The surface this binder covers is mostly helical, bordered by a long loop, and mixes nonpolar patches with charged side chains. It belongs to a rubrerythrin diiron-binding domain-containing protein from Saganbacteria, and the sequence may be just one domain of that protein.

Target: METKLKPLLIAIKAEKKAIEYYSRAAKRVTNQQGKDALNKIKSQEERHCRELIKKFKKLAGHEPTAVEIDSVGTAISALTEEHIPDREASDLEVCQVALKDENEAQAFYSHSAEKETDEETKKIFFELAGEERQHAETIGHICRILSKS

Starting design, an 84-residue minibinder: GEEERREAQERADEILQNMQRQLADLALSERVSEEAEEAPESTYRRARRFSYRLLRAEGEERRRLLRRIEEALERFERQRARAR

Modelled complex:
């Protein structure tokens, strides 16, 4: 695997995990404002994933394979363990986990952008960092609403 | 109570962000093999699982989980030193 493709594969893997998380979270959360926000964020993560795959294909000449995606480690892989809160978890707890993960994603994209040498990829990562920051703000607002219930 | 929970979460978050930045550096480095990344990645994932449990933890369990996260950072740094 080419070293220059690794950041994109890590990002693609992270976005796929985020989509899975938000899909489950939106189904789980009962508060309608929270459900709507989580579904909107899920749609944005789906767009992120398509954008990253398009860039990967431009550099690699093929779509990323499952084997390639599984070949990279990720700090976000823990999202796939049943840590989406167990059946006892509240809507607030589900959103607090999402907030923590958005902050980690924002930090990852910001850091990756600083290290990236390809200008187009660098711009993509900066834009994603900004969008993850907006997600954290949205989820933070939902957390505040839920904590007052 | 809630202030102690918030302080513990903030401390845990600082530790995890530190590890995450270092993992990103390892993953982007041309000099580090995938084998050298496995141990610190595993340590980070374990610390992150502890941080999720911390969301509900109270009293002694909260203190215990935070100590384990702090110990994970120490282990992580030793593993990273071996990776170069």
């Amino acid at each position: 695997m080419e070293t220059k493709l690794k950041p994109l594969l890590i990002a693609i893997k992270a976005e796929k995990k985020a989509i899975e998380y938000y899909s489950r979270a939106a189904k789980r959360v009962t508060n309608q404002q929270g459900k709507d926000a989580l579904n909107k964020i899920k749609s944005q993560e789906e767009r992120h994933c398509r954008e990253l795959i398009k860039k990967f294909k431009k550099l690699a000449g093929h779509e990323p394979t499952a084997v390639e995606i599984d070949s990279v480690g990720t700090a976000i892989s823990a999202l796939t363990e049943e840590h989406i809160p167990d059946r006892e978890a509240s809507d607030l707890e589900v959103c607090q986990v999402a907030l923590k993960d958005e902050n980690e994603a924002q930090a990852f994209y910001s850091h990756s952008a600083e290290k990236e040498t390809d200008e187009e990829t660098k711009k993509i990562f900066f834009e994603l960092a900004g969008e993850e920051r907006q997600h954290a703000e949205t989820i933070g607002h939902i957390c505040r609403i839920l904590s007052k219930s | 109570g809630e202030e102690e929970r918030r302080e513990a979460q903030e401390r845990a978050d600082e530790i995890l962000q530190n590890m995450q930045r270092q993992l990103a550096d390892l993953a982007l480095s041309e000099r580090v093999s995938e084998e050298a990344e496995e141990a610190p990645e595993s340590t980070y994932r374990r610390a992150r699982r502890f941080s999720y449990r911390l969301l509900r933890a109270e009293g002694e369990e909260r203190r215990r989980l935070l100590r384990r996260i702090e110990e994970a950072l120490e282990r992580f740094e030793r593993q990273r030193a071996r990776a170069r």

All structures and binding effects here are computed, not measured. Each design is made from, and compared with, the best so far, called the working design. Mutations are always in the binder; other residues, such as Lys100, are the target's unless marked otherwise.

## Design 1

The first mutation is tyrosine 52 to methionine, in helix 2. The tyrosine packs against His83, Val97 and Lys100 and hydrogen-bonds to Asp101. Predicted binding holds steady, and the starting design stays. Methionine keeps only Val97 and Lys100, so nonpolar contact there may be enough.

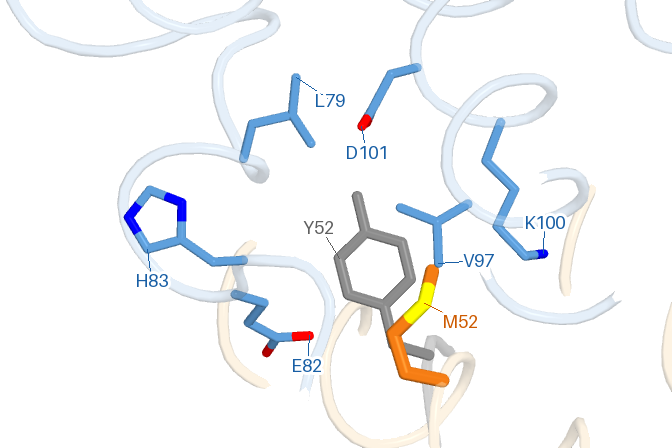
Tyrosine 52 to methionine near His83, Val97, Lys100 and Asp101, with the old side chain gray, the new one orange and target residues blue. Each close-up shows one of several predicted models, with close polar atoms joined by dashes; only those that persist from model to model count as bonds in the text.

## Design 2

Leucine 16 to valine shortens a helix 1 residue that only grazes Glu104. Modelled binding is on par with the working design, which is kept. Valine grazes the same residue, suggesting little is at stake.

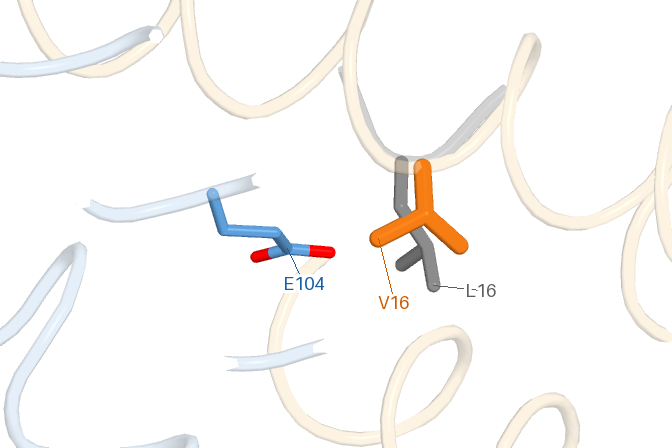
Leucine 16 to valine beside Glu104.

## Design 3

Glutamate 34 to threonine changes a helix 2 residue that brushes Met1, Lys6 and Ser71. Predicted affinity holds, and the mutation is not adopted. Threonine brushes only Ser71, but the lost contacts were probably too faint to matter.

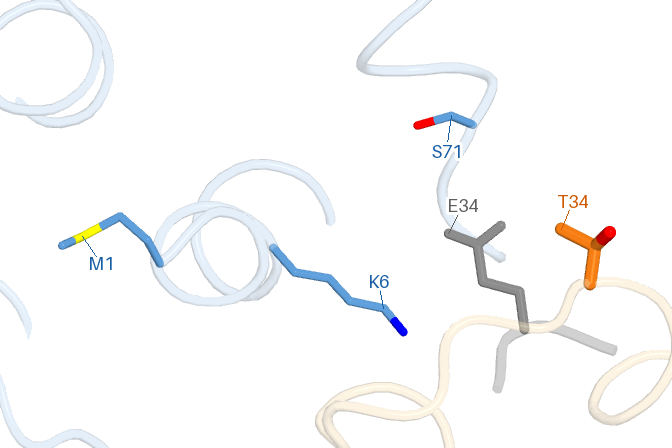
Glutamate 34 to threonine near Met1, Lys6 and Ser71.

## Design 4

Leucine 28 to glutamate replaces a helix 1 residue lying against Pro7 and Lys115. The model suggests this makes the binder far less potent, so leucine stays. No reliable bound arrangement emerges. Burying a charge against the nonpolar proline ring is probably costly, even with a lysine nearby.

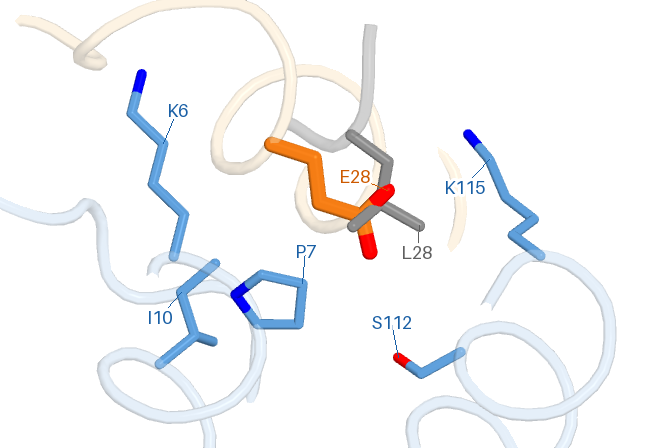
Leucine 28 to glutamate near Pro7 and Lys115.

## Design 5

Tyrosine 44 to arginine alters a helix 2 residue that rests on Ala75 and hydrogen-bonds to Glu104. The result is a large predicted loss of binding, and tyrosine is retained. The variant cannot be placed with confidence. Arginine could pair with glutamate, but likely cannot replace the ring's fit against the loop.

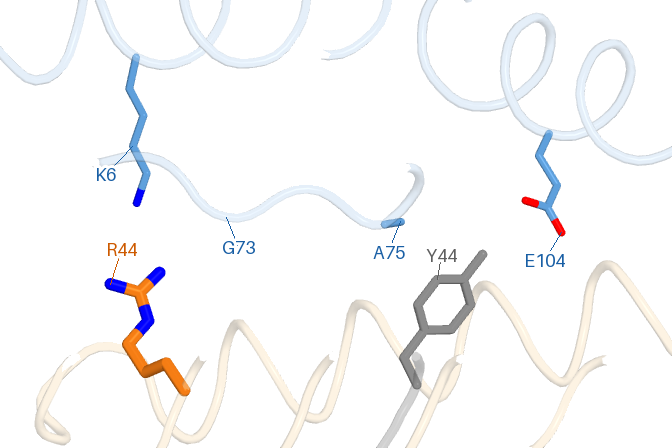
Tyrosine 44 to arginine, laid onto the earlier design's pose, near Ala75 and Glu104.

## Design 6

Two mutations come together: leucine 16 to alanine, at the faint Glu104 contact, and glutamate 37 to tyrosine, where helix 2 forms a salt bridge with Lys6. Computed binding is superior, and this becomes the working design. Alanine still grazes Glu104, while tyrosine packs on Gly73 and hydrogen-bonds to the backbone of Thr74 and Ala75. The binder's Glu34 takes over Lys6. Gripping the loop plausibly helps, though neither mutation is tested alone.

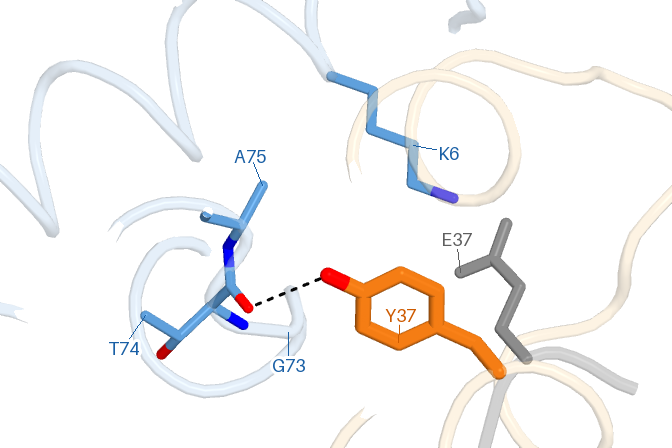
Glutamate 37 to tyrosine near Lys6, Gly73, Thr74 and Ala75.

## Design 7

Glutamine 20 to methionine changes a helix 1 residue that now touches Glu104 and hydrogen-bonds to the Ala75 backbone. Predicted binding improves, and methionine is carried forward. It settles against Ile76, Leu79 and Phe108, a hydrophobic patch that likely suits a flexible nonpolar chain better than an amide.

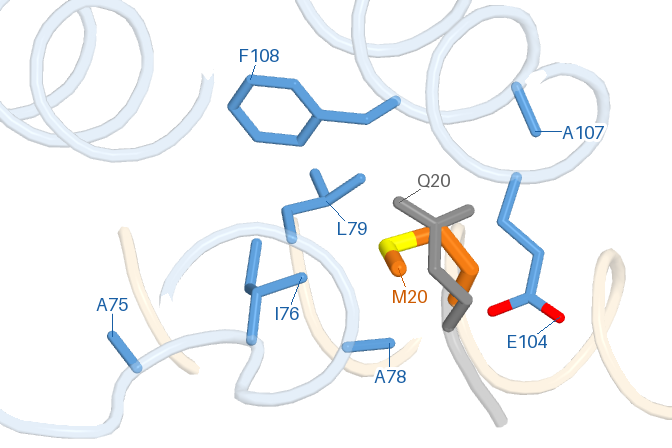
Glutamine 20 to methionine among Ala75, Ile76, Leu79, Glu104 and Phe108.

## Design 8

Leucine 28 to valine trims a residue now pressed against Lys6 and Pro7. Modelled binding is stronger, so valine joins the working design. It touches only Pro7, while the binder's Met20 reaches Ala107 and its Asp25 gains a salt bridge with Lys115. A smaller group that remains nonpolar, unlike glutamate, may let the helix seat better.

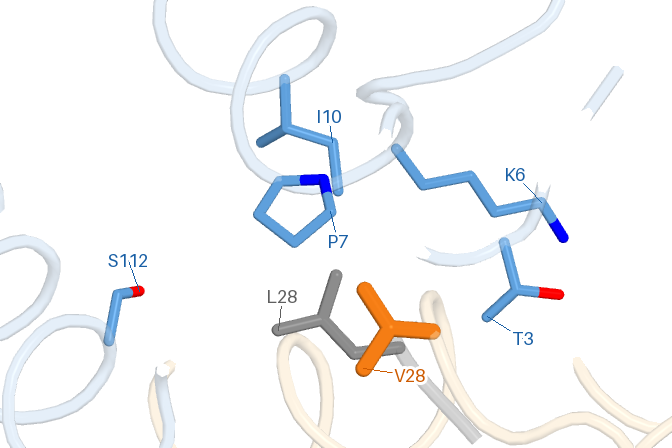
Leucine 28 to valine near Lys6 and Pro7.

## Design 9

Arginine 48 to phenylalanine replaces a helix 2 residue that packs on Leu79 and Glu104 and forms salt bridges with Asp101 and Glu104. Predicted affinity falls sharply, and arginine stays. The ring contacts Ala78, His83, Lys100 and Glu104, but packing apparently cannot compensate for depriving two carboxylates of their positive partner.

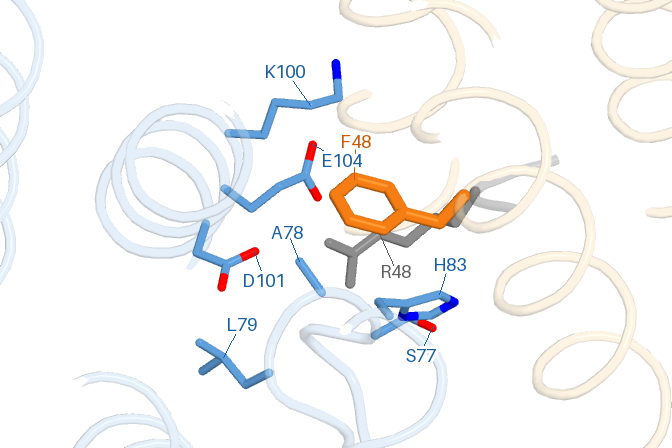
Arginine 48 to phenylalanine near His83, Lys100, Asp101 and Glu104.

## Design 10

Glutamate 30 to asparagine, in the binder's loop against Thr3, is paired with glutamate 41 to arginine, where helix 2 skims Thr74, Ala75 and Ala78. The pair is expected to make the binder less potent and is dropped. Asparagine hydrogen-bonds to Thr3, and arginine skims only Thr74. This design alone cannot separate their effects.

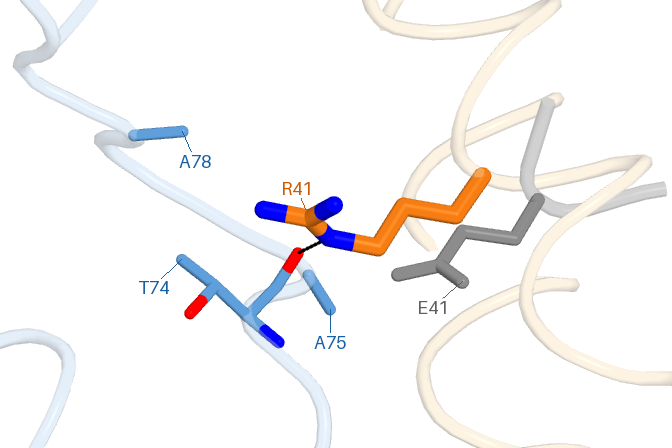
Glutamate 41 to arginine near Thr74, Ala75 and Ala78.

## Design 11

Leucine 55 to threonine changes a helix 2 residue packed against Gln96 and Lys100. The computed result is a large loss of binding, so leucine remains. Threonine reaches only Lys100. Being shorter, more polar and less comfortable in a helix, it probably covers this patch poorly.

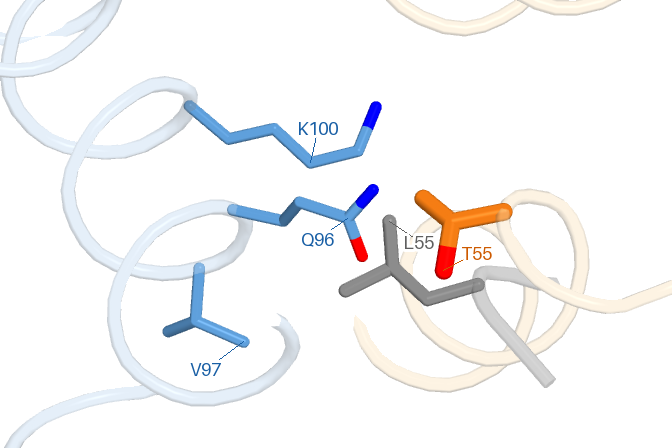
Leucine 55 to threonine near Gln96, Val97 and Lys100.

## Design 12

Glutamate 41 to arginine now comes alone, at the same light contact with Thr74, Ala75 and Ala78. Predicted binding is inferior, and glutamate stays. Arginine only brushes Thr74 and Ser77, which does not explain the decline. This mutation could, however, account for the loss in design 10.

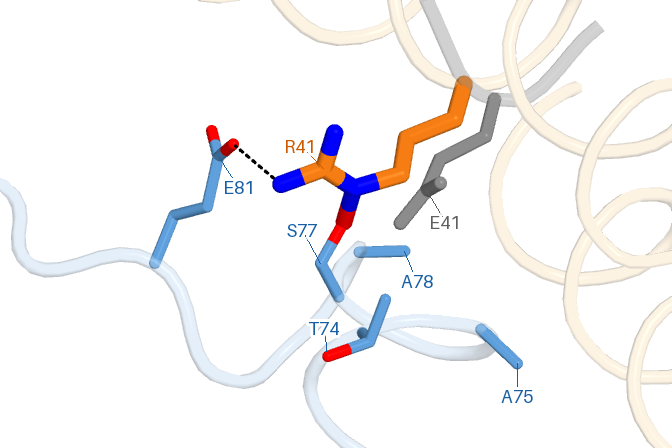
Glutamate 41 to arginine near Thr74, Ala75, Ser77 and Ala78.

## Design 13

Glutamate 34 to lysine reverses a charge that by now has no consistent target partner. Modelled binding holds steady, leaving the working design unchanged. Lysine just grazes Ser71, as threonine did, so this peripheral position seems tolerant.

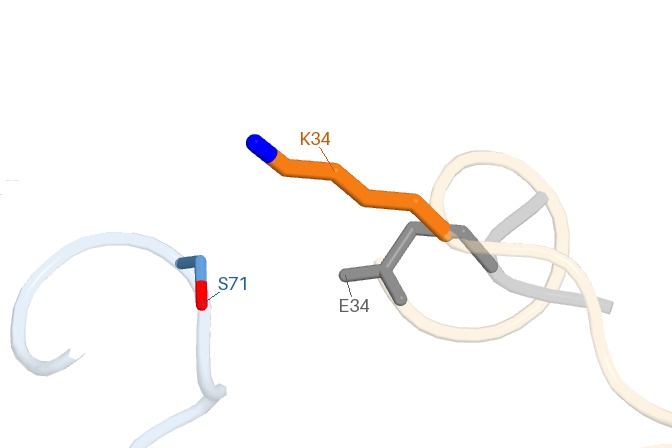
Glutamate 34 to lysine beside Ser71.

## Design 14

Glutamine 17 to tyrosine, where helix 1 meets Glu104 and Ala107, accompanies leucine 55 to methionine, over Gln96 and Lys100. Predicted binding is much weaker, and both are discarded. Tyrosine packs on Asn103 and Glu104 and hydrogen-bonds to Asn103; methionine adds Val97. The binder's Gln9 loses its bond to Lys100. These contacts do not explain so large a drop, and neither mutation can be singled out.

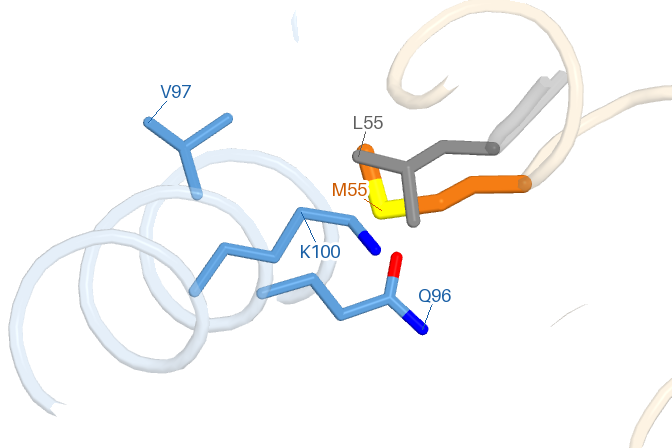
Leucine 55 to methionine near Gln96, Val97 and Lys100.

## Design 15

Aspartate 25 to histidine replaces a helix 1 residue that packs against and hydrogen-bonds to His111 and forms a salt bridge with Lys115. Computed affinity decreases greatly, so aspartate is kept. Histidine merely rests on Lys115. A compact carboxylate can engage both partners, which a bulkier, mostly neutral ring apparently cannot.

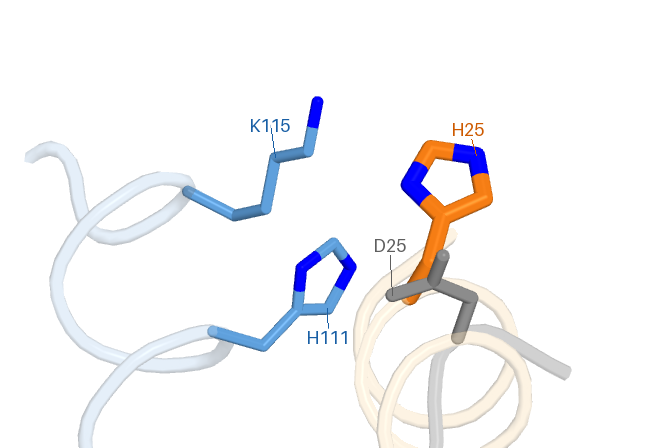
Aspartate 25 to histidine near His111 and Lys115.

## Design 16

Glutamine 9 to histidine changes a helix 1 residue hydrogen-bonded to Lys100. The model suggests a more potent binder, and this becomes the working design. Histidine keeps the bond, while the binder's Glu41 and Tyr44 gain hydrogen bonds to the backbone of Thr74 and Ser77, respectively. A subtle reseating may be responsible, since the local contact alone does not explain the gain.

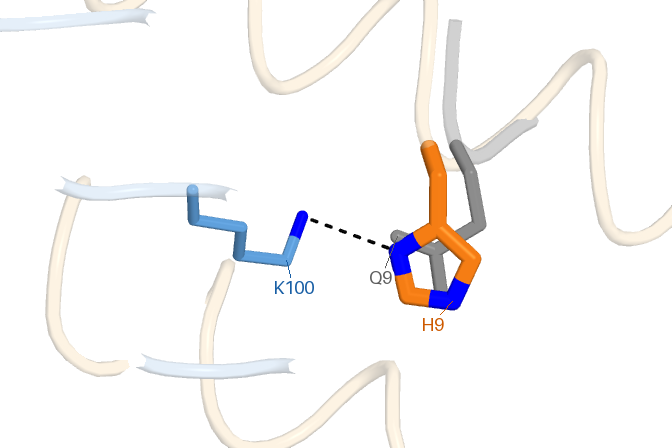
Glutamine 9 to histidine beside Lys100.

## Design 17

Valine 28 to leucine restores the original residue where valine touches Pro7. The result is a predicted loss of binding, and valine stays. Leucine again meets Lys6 as well, and the two newly gained backbone bonds disappear. As in design 8, the extra bulk seems to hinder seating.

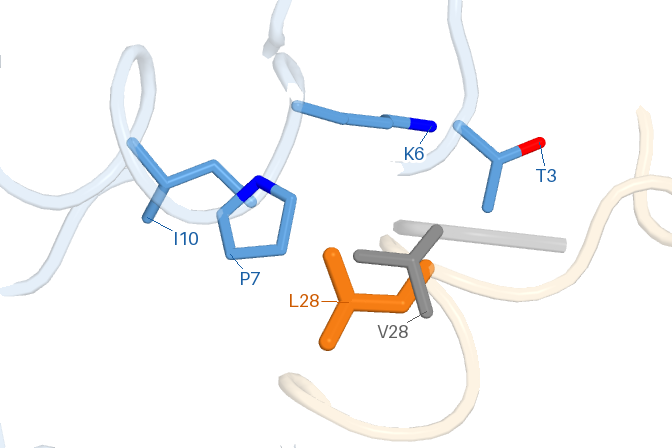
Valine 28 to leucine near Lys6 and Pro7.

## Design 18

Histidine 9 to phenylalanine swaps the ring that hydrogen-bonds to Lys100 for a nonpolar one. Modelled binding is far inferior, so histidine remains. Phenylalanine only grazes Gln96, and the binder's Ser51 also loses its bond to Lys100. The site probably prefers a polar group, though designs 1 and 2 lost position 9's bond without a predicted cost.

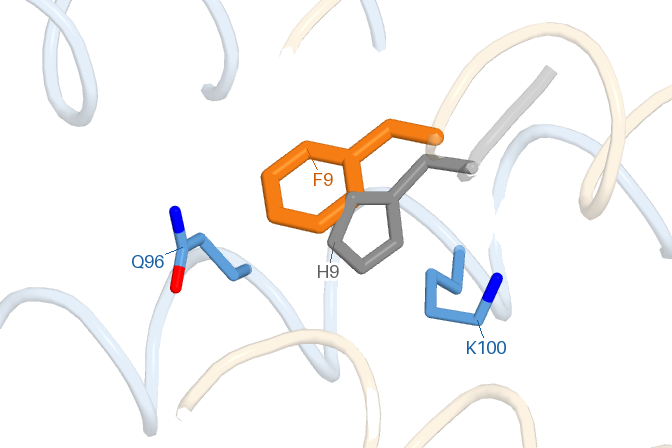
Histidine 9 to phenylalanine near Gln96 and Lys100.

## Design 19

Valine 28 to leucine, against Pro7, is combined with tyrosine 37 to glutamate, against Gly73. Predicted binding deteriorates severely, and neither is kept. No dependable complex emerges. Leucine alone cost less in design 17, suggesting that the tyrosine's contact with the loop matters too.

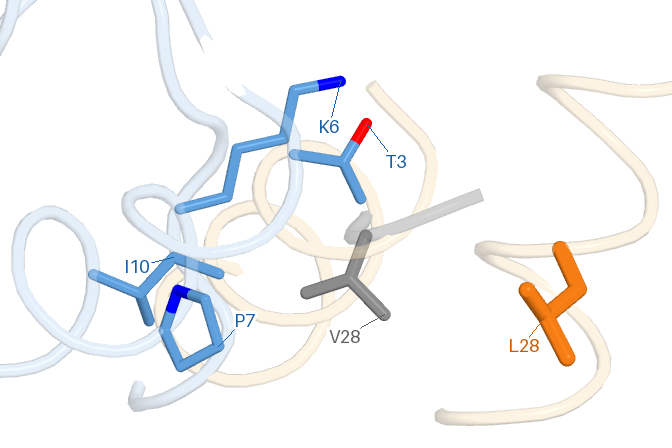
Valine 28 to leucine, laid onto the earlier design's pose, near Lys6 and Pro7.

## The final design

Design 16 is the best overall, with a confidently modelled interface and far better predicted binding than the start. It carries the binder's new His9, Ala16, Met20, Val28 and Tyr37.

Final sequence: GEEERREAHERADEIAQNMMRQLADLAVSERVSEEAYEAPESTYRRARRFSYRLLRAEGEERRRLLRRIEEALERFERQRARAR

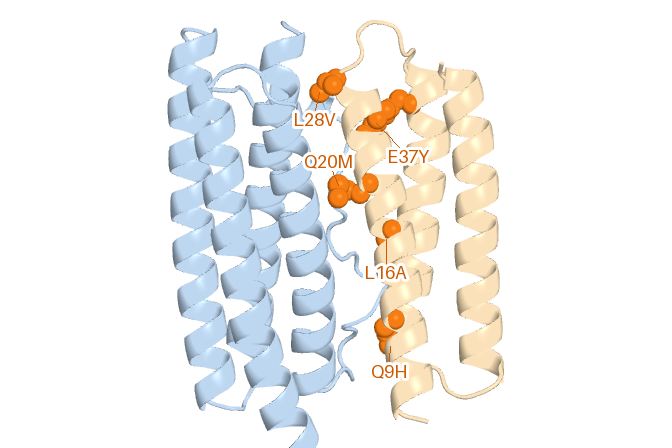
The whole final complex, with the target pale blue, the binder pale orange and side chains that differ from the start as orange spheres.

## What this target wants

On helix 1, the predictions favor methionine at 20 over Phe108 and a small nonpolar valine at 28 against Pro7. They also favor aspartate at 25 for His111 and Lys115, and a polar residue at 9, preferably histidine, for Lys100.

On helix 2, they favor tyrosines at 37 and 44 along the target's loop, arginine at 48 for Asp101 and Glu104, and leucine at 55 against Gln96 and Lys100. Binder positions 16, 34 and 52 appear more forgiving, at least toward the residues tried.

The predictions argue against negative charge or extra bulk at binder position 28, arginine at 41 or 44, threonine at 55 and phenylalanine at 9. They especially discourage trading the charges at 25 and 48 for rings, even when the ring touches more of the target.